The target is a DUF1858 domain-containing protein from Carnobacteriaceae, or possibly one domain of it. The site is mostly helical. Its nonpolar residues include a proline, methionines, alanines and phenylalanines, with lysines and other polar residues alongside. The binder is a nanobody of 115 residues, numbered sequentially along its chain. All the structures and binding outcomes here come from computation, and none has been measured.

Target sequence: MKEISLNDTVYDTVSKHPEVREVIVGLGFSPLRDDKMLQTAGRMMTLGKAAKQFGISYETIVTTMQNNGFQVKEKHL

Starting nanobody: EVQLVESGGGLVQAGESLRLSCAASGSIAWMLLVGWYRQPPGKQREGVAAIDINDDIKYAESVKGRFAISKANAKNTVYLQMNSLRPEDTAVYYCKVTRAGDDYWGQGTQVTVSS

Backbone model:
């Protein structure tokens, strides 16, 4: 099972695992449909911080990632 | 394309307060910057207050302690609370957002502070 870290930037996460982009867009990270947003804002925020700003719980992130073949490294946000 | 509409400007006496609002046409989440600028009569436009993507706030030295910037993401609105206004605060106040490296400006709202 592949692993992601909530402490990595959104940009780095998607760069390492391009398939995660559609997964996190589906979670509610709709700005990431725009490549310019990924290249700018995505370099400046961690996945964990983005989740907090969008009101997405740790449990929702973990469940969604596991259903898509990813293990979340951290045990909480 | 982000459209911005400022409101809340007007004529006030020195020492009074005003609250400016800037309504955005879309989400203001993940903006690299949201902020207020002003152009005093006969002068260049200058920064007043800004919130960056990490929610860190900066103020111009001349307004620290008197002005407060805030945003309400749920309302797509940026605010500027202006207290203890002085005649030198007289200017056209502009809202600015930076999305994906591009800047978007409102049309401005006039603030006039009489002595």
């Amino acid at each position: 099972m592949k692993e992601i870290s909530l402490n990595d930037t959104v940009y780095d996460t998607v760069s390492k695992h391009p398939e995660v982009r559609e997964v996190i867009v589906g979670l509610g990270f709709s700005p990431l449909r725009d490549d310019k947003m990924l290249q700018t804002a995505g370099r400046m925020m961690t996945l964990g911080k983005a989740a907090k700003q969008f009101g997405i719980s740790y449990e929702t992130i973990v469940t969604t990632m596991q259903n898509n073949g990813f293990q979340v490294k951290e045990k909480h946000l | 394309e982000v459209q911005l509409v400022e409101s809340g400007g007007g004529l006030v006496q020195a020492g009074e307060s005003l609250r400016l609002s800037c309504a955005a046409s879309g989400s203001i989440a993940w903006m690299l910057l949201v902020g207020w600028y002003r152009q005093p009569p006969g002068k260049q436009r200058e920064g007043v207050a800004a919130i960056d993507i990490n929610d860190d706030i900066k103020y111009a030295e001349s307004v620290k302690g008197r002005f407060a910037i805030s945003k309400a993401n749920a309302k797509n609105t940026v605010y500027l609370q202006m207290n203890s206004l002085r005649p030198e605060d007289t200017a056209v106040y502009y809202c600015k957002v930076t999305r994906a490296g591009d800047d978007y400006w409102g049309q401005g709202t006039q603030v006039t502070v009489s002595s």

Each trial alters the baseline, the best design so far, and is compared with it.

Is it correct to say that the W30→Q variant outperforms the baseline in binding the target? Incorrect; it is predicted to underperform. The binder's W30, in CDR1, lies against the target's V10, P31, L32, A41, M45, A50 and F54. With glutamine there, no reliable pose emerges. A slim polar amide is probably a poor stand-in for a broad ring on so nonpolar a surface.

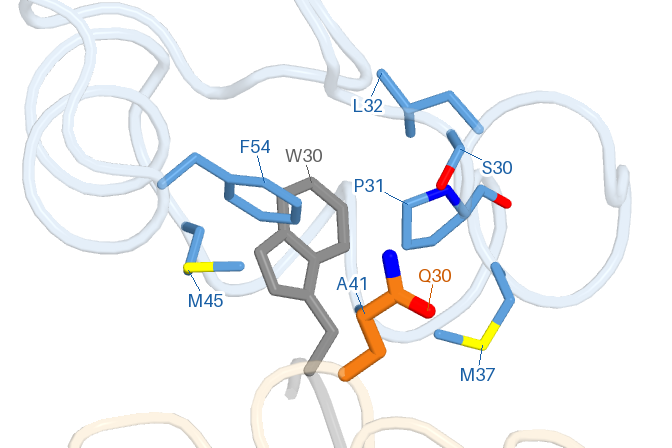
W30→Q laid onto the earlier design's pose near the target's P31, M45 and F54, with the old side chain gray, the new one orange and target residues blue. In every panel, a dashed line is a polar contact in that particular model; some don't hold up in repeat predictions, and the text doesn't count them.

After W30→H, how well does this binder bind? Probably less well than before, by the prediction. Histidine keeps an aromatic ring, yet the binder cannot be placed with confidence. Being smaller and more polar, it presumably cannot cover the patch that tryptophan spans.

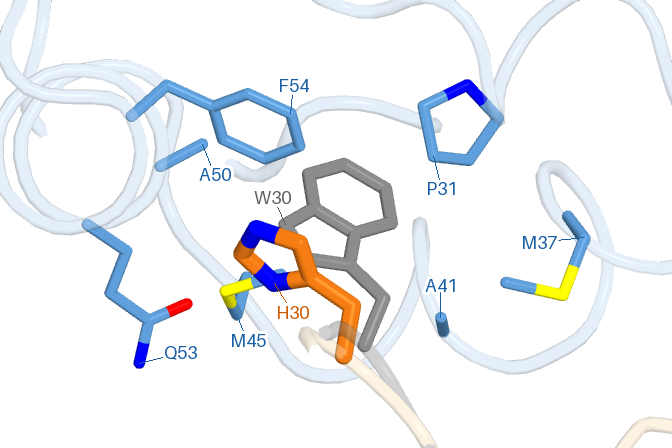
W30→H laid onto the earlier design's pose near the target's P31, A41, M45 and F54.

Is I53→M deleterious to binding? Yes, it is predicted to be. The binder's I53, in CDR2, rests on the target's A41, M44 and M45, and the methionine variant has no dependable pose. Both side chains are hydrophobic, so the difference may lie in shape: isoleucine is compact and branched, methionine long and flexible.

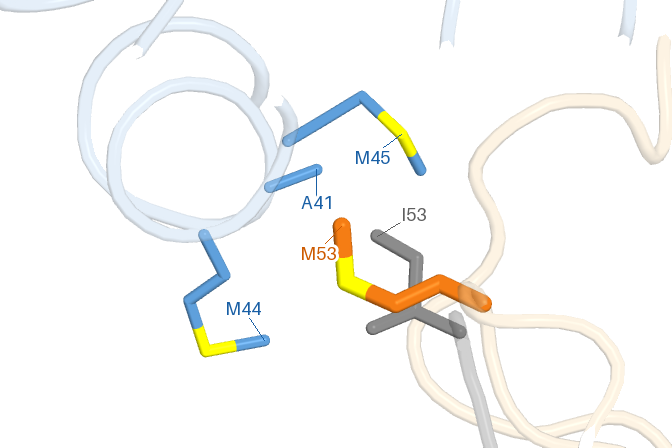
I53→M beside the target's A41, M44 and M45.

Does the D102→N variant outperform the baseline? No, it is expected to underperform. The binder's D102, in CDR3, forms a salt bridge with the target's K36, and with asparagine the binding arrangement becomes uncertain. The two side chains are nearly the same size, which points to the lost negative charge.

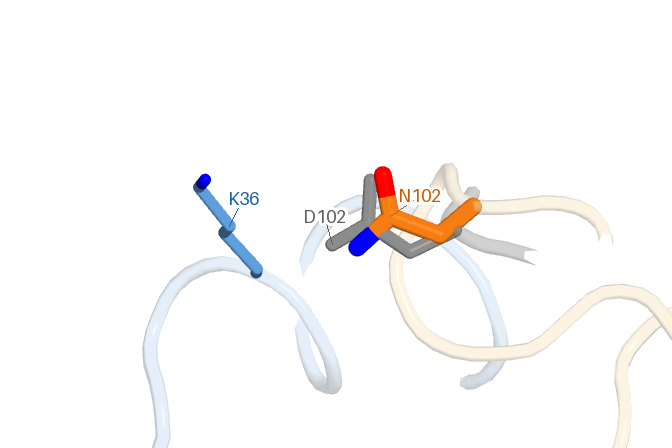
D102→N beside the target's K36.

After L32→P, how well does the nanobody bind? Less well than before, the prediction says. The binder's L32, in CDR1, sits against the target's T40 and A41, while the proline variant finds no convincing placement. Proline has less reach and constrains the backbone, and either could disturb this stretch so close to the binder's W30.

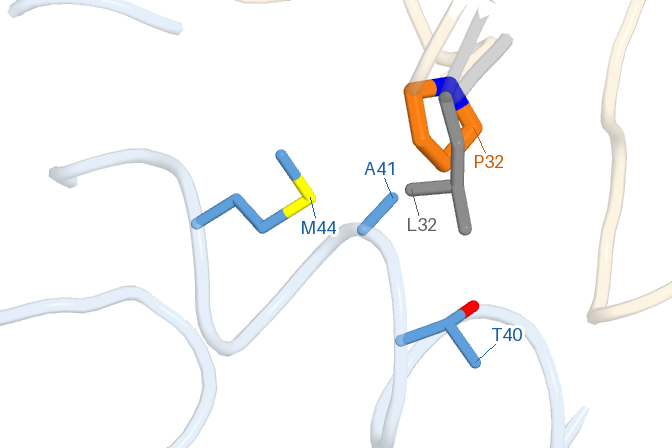
L32→P beside the target's T40, A41 and M44.

Is I53→L/R99→A deleterious to binding? Yes, the pair is predicted to be harmful. The binder's I53 covers the target's A41, M44 and M45, while its R99, in CDR3, makes a salt bridge with the target's D34 and leans on M37. The variant yields no trustworthy pose. Leucine moves the branch point and alanine removes both charge and reach, but this trial cannot divide the blame.

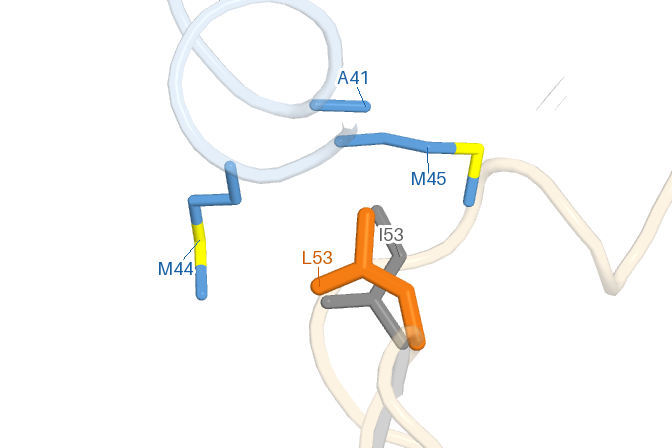
I53→L beside the target's A41, M44 and M45.

Is it correct that D102→M outperforms the baseline? Incorrect; its predicted binding is weaker. Methionine cannot replace the salt bridge to the target's K36, and the pose is again unresolved. With both a polar and a nonpolar neutral replacement falling short, the charge seems to matter in this design.

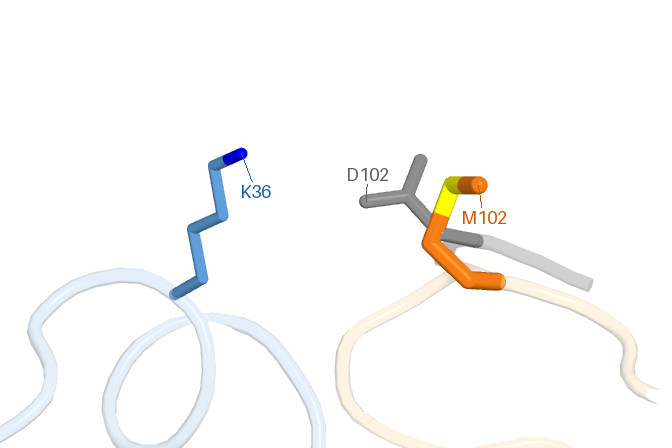
D102→M beside the target's K36.

After N54→Q, how well does this binder bind? Probably better than before, according to the prediction. The binder's N54, in CDR2, makes hydrogen bonds with the target's K49, including one involving backbone. Glutamine keeps a backbone hydrogen bond with K49 and trades the other for one to the backbone of the target's M44. Its extra methylene plausibly brings the amide within reach of that new partner. Q54 joins the baseline.

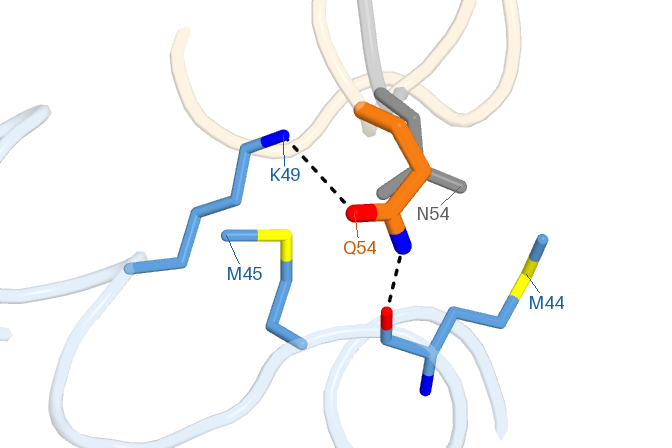
N54→Q beside the target's M44, M45 and K49.

Is L32→Q deleterious to binding? Yes, in the prediction it is. In this baseline the binder's L32 touches the target's A41, and with glutamine no clear pose remains. An amide is about the right size, but it probably gains little from facing a methyl group while paying to shed its water.

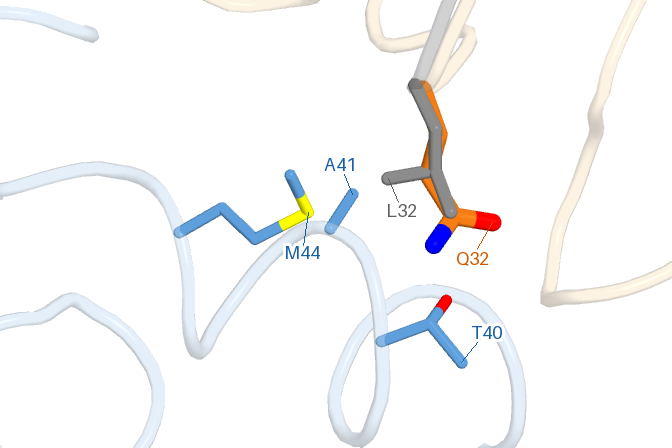
L32→Q beside the target's T40, A41 and M44.

Does the A29→R variant outperform the baseline? No, it is predicted to underperform by a wide margin. The binder's A29, in CDR1, meets the ring of the target's F54, whereas the arginine variant cannot be reliably positioned. A long, charged side chain may be hard to accommodate at this nonpolar contact.

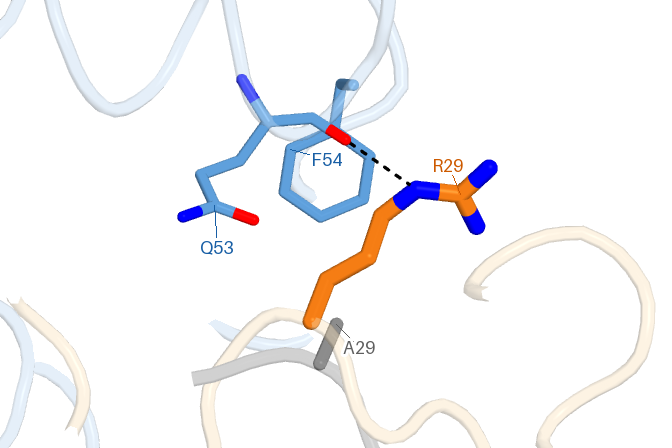
A29→R beside the target's Q53 and F54.

After R99→Y, how well does the nanobody bind? It is expected to bind less well than before. Tyrosine keeps the contact with the target's M37 but gives up the salt bridge to D34. Elsewhere, the binder's W30 gains the target's F29, P31 and M37 while leaving V10, and the binder's D55 loses a hydrogen bond to the target's Q53. The cost could come from the missing charge or from the wider rearrangement around a bulky ring.

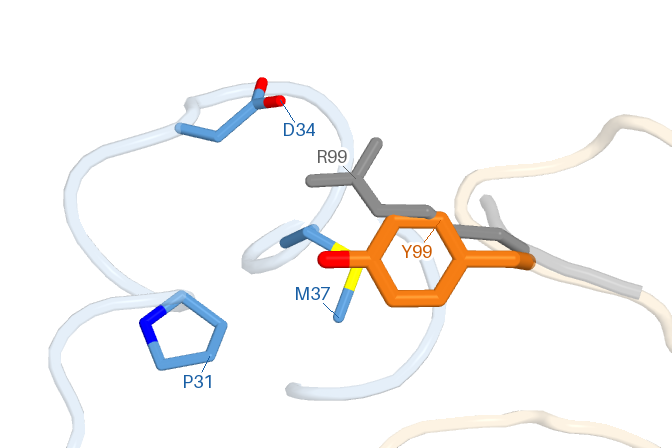
R99→Y beside the target's P31, D34 and M37.

Is L32→Y deleterious to binding? Yes, and the predicted harm is large. The binder's leucine lies against the target's A41, but tyrosine leaves the complex without a credible pose. Its long, rigid ring probably needs more room than the face of this helix offers.

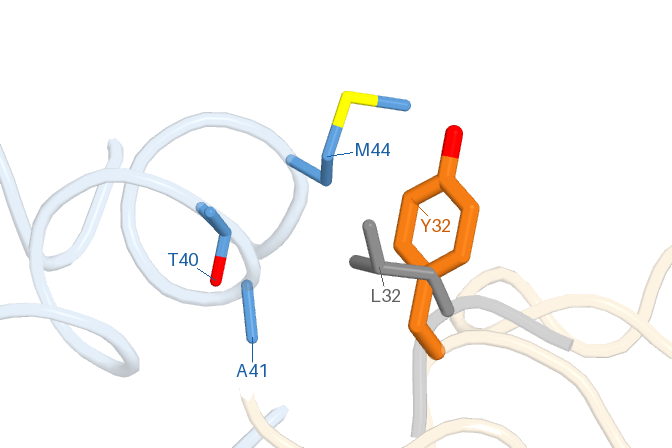
L32→Y beside the target's T40, A41 and M44.

Is it correct to say that G101→Y outperforms the baseline? Correct; it is predicted to do so. The binder's G101, in CDR3, has no lasting contact with the target, whereas tyrosine settles against the target's K36 and T40. A flat ring can lie along lysine's hydrocarbon stem and threonine's methyl group, so it likely makes use of surface that glycine leaves bare. Y101 is carried forward with Q54.

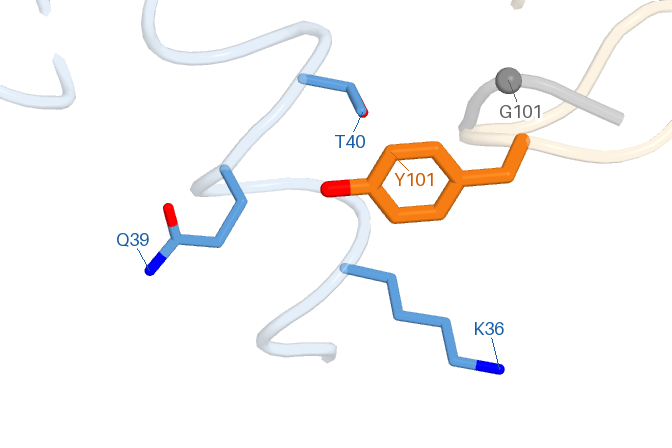
G101→Y beside the target's K36, Q39 and T40.

After Y101→M, how well does this binder bind? Probably less well than before, going by the prediction. Methionine still reaches the target's T40 but loses K36. That suggests the breadth of the ring is what lets one side chain cover both.

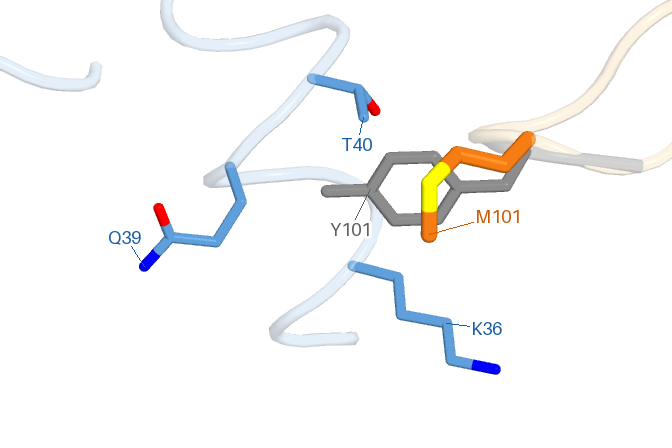
Y101→M beside the target's K36, Q39 and T40.

Is I53→T deleterious to binding? Yes, the predicted loss is severe. The binder's I53 now has a backbone hydrogen bond with the target's Q53 as well as its contacts with A41, M44 and M45. The threonine variant gives no firm pose. It keeps the branch near the backbone but is shorter and carries a hydroxyl, so this spot appears to need nonpolar bulk as well as shape.

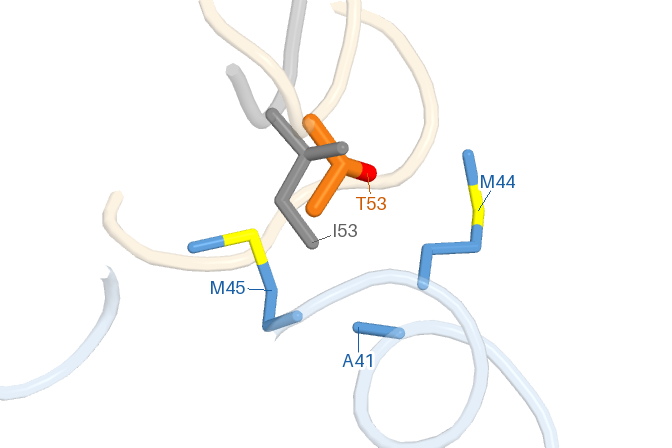
I53→T beside the target's A41, M44 and M45.

Does L32→Y outperform the baseline now that Y101 is present? No, it is predicted to fall far short. The binder's L32 here contacts the target's T40 and A41, and with tyrosine the placement is once more in doubt. The same result on two baselines supports the idea that space is limited.

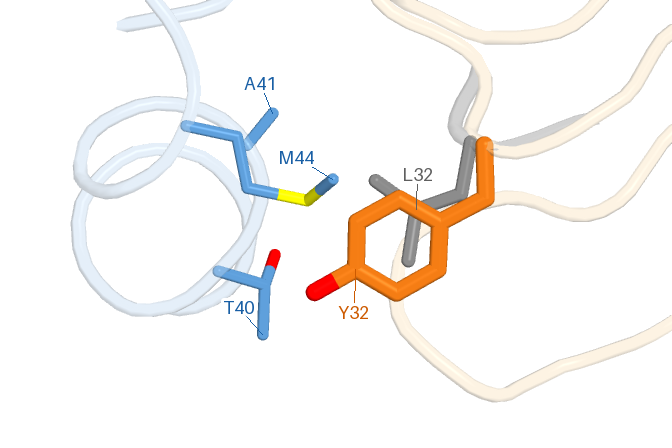
L32→Y beside the target's T40, A41 and M44.

After L32→M, how well does the nanobody bind? Its computed binding is weaker than before. Methionine does hold a pose, keeping the target's A41 and exchanging T40 for M44. The binder's W30 gains the target's G42, but its Y101 loses the target's K36. A flexible nonpolar chain seems able to fit here, though perhaps by shifting other contacts.

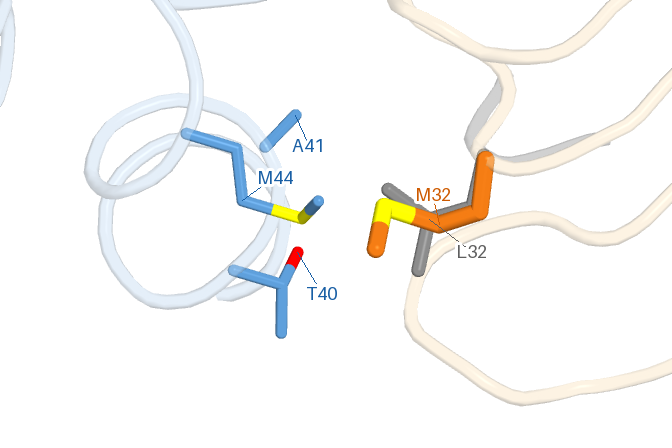
L32→M beside the target's T40, A41 and M44.

Is A29→I/R99→I deleterious to binding? No, the pair is predicted to be advantageous. The binder's I29 keeps the target's F54 and adds Q53, while its I99 keeps the target's M37 without the salt bridge to D34. The binder's Q54 also comes to rest against the target's M44, although its W30 leaves the target's F54 and its I53 loses the backbone hydrogen bond with the target's Q53. Compact nonpolar packing may outweigh these losses, but neither substitution is tested alone, so neither can take the credit. Both enter the baseline.

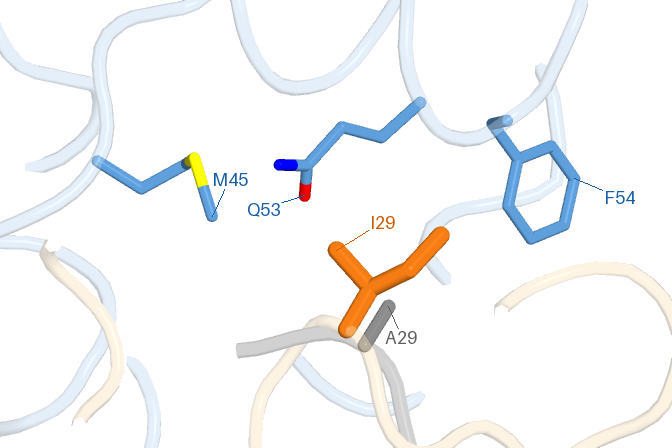
A29→I beside the target's M45, Q53 and F54, with the old binder laid onto the new pose.

The best design overall therefore carries A29→I/N54→Q/R99→I/G101→Y. It is predicted to bind far better than the starting nanobody, with moderate confidence in the modelled interface.

Final nanobody: EVQLVESGGGLVQAGESLRLSCAASGSIIWMLLVGWYRQPPGKQREGVAAIDIQDDIKYAESVKGRFAISKANAKNTVYLQMNSLRPEDTAVYYCKVTIAYDDYWGQGTQVTVSS

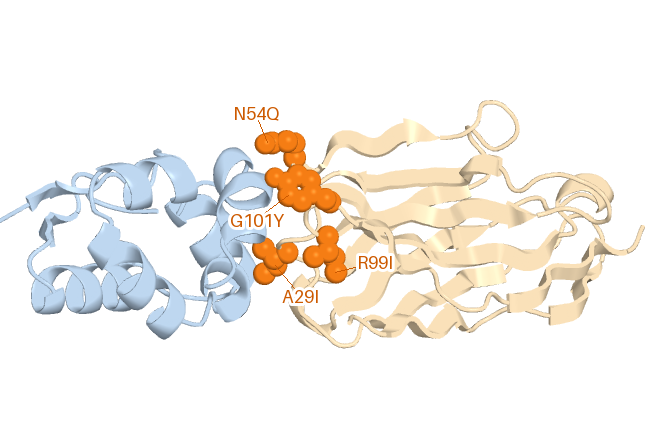
The whole final complex, with the target pale blue, the binder pale orange and the side chains that differ from the start as orange spheres.

What, then, does this target want from a binder? The predictions favor a closely fitted nonpolar core. The binder's W30 supplies a broad ring across the target's F29, P31, L32, A41, M45 and A50. The binder's L32 covers the target's T40 and A41, and its I53 covers A41, M44 and M45. Every replacement tried at these positions lowers predicted binding, even methionine.

Around that core, the predictions favor glutamine at binder position 54 to reach the backbone of the target's M44, and tyrosine at 101 to span the target's K36 and T40. Isoleucines at binder positions 29 and 99, against the target's F54 and M37 respectively, are supported as a pair, and that result shows the salt bridge to D34 can be given up. The binder's D55 pairs with the target's K49 in the final model, though it is never varied. Aspartate at binder position 102 is preferred to both neutral replacements in the starting design, although its bridge to the target's K36 is not among the final contacts.

On the binder, the predictions argue against smaller polar residues at 30, proline or glutamine at 32, and tyrosine at 99. They argue most strongly against arginine at 29, tyrosine at 32 and threonine at 53.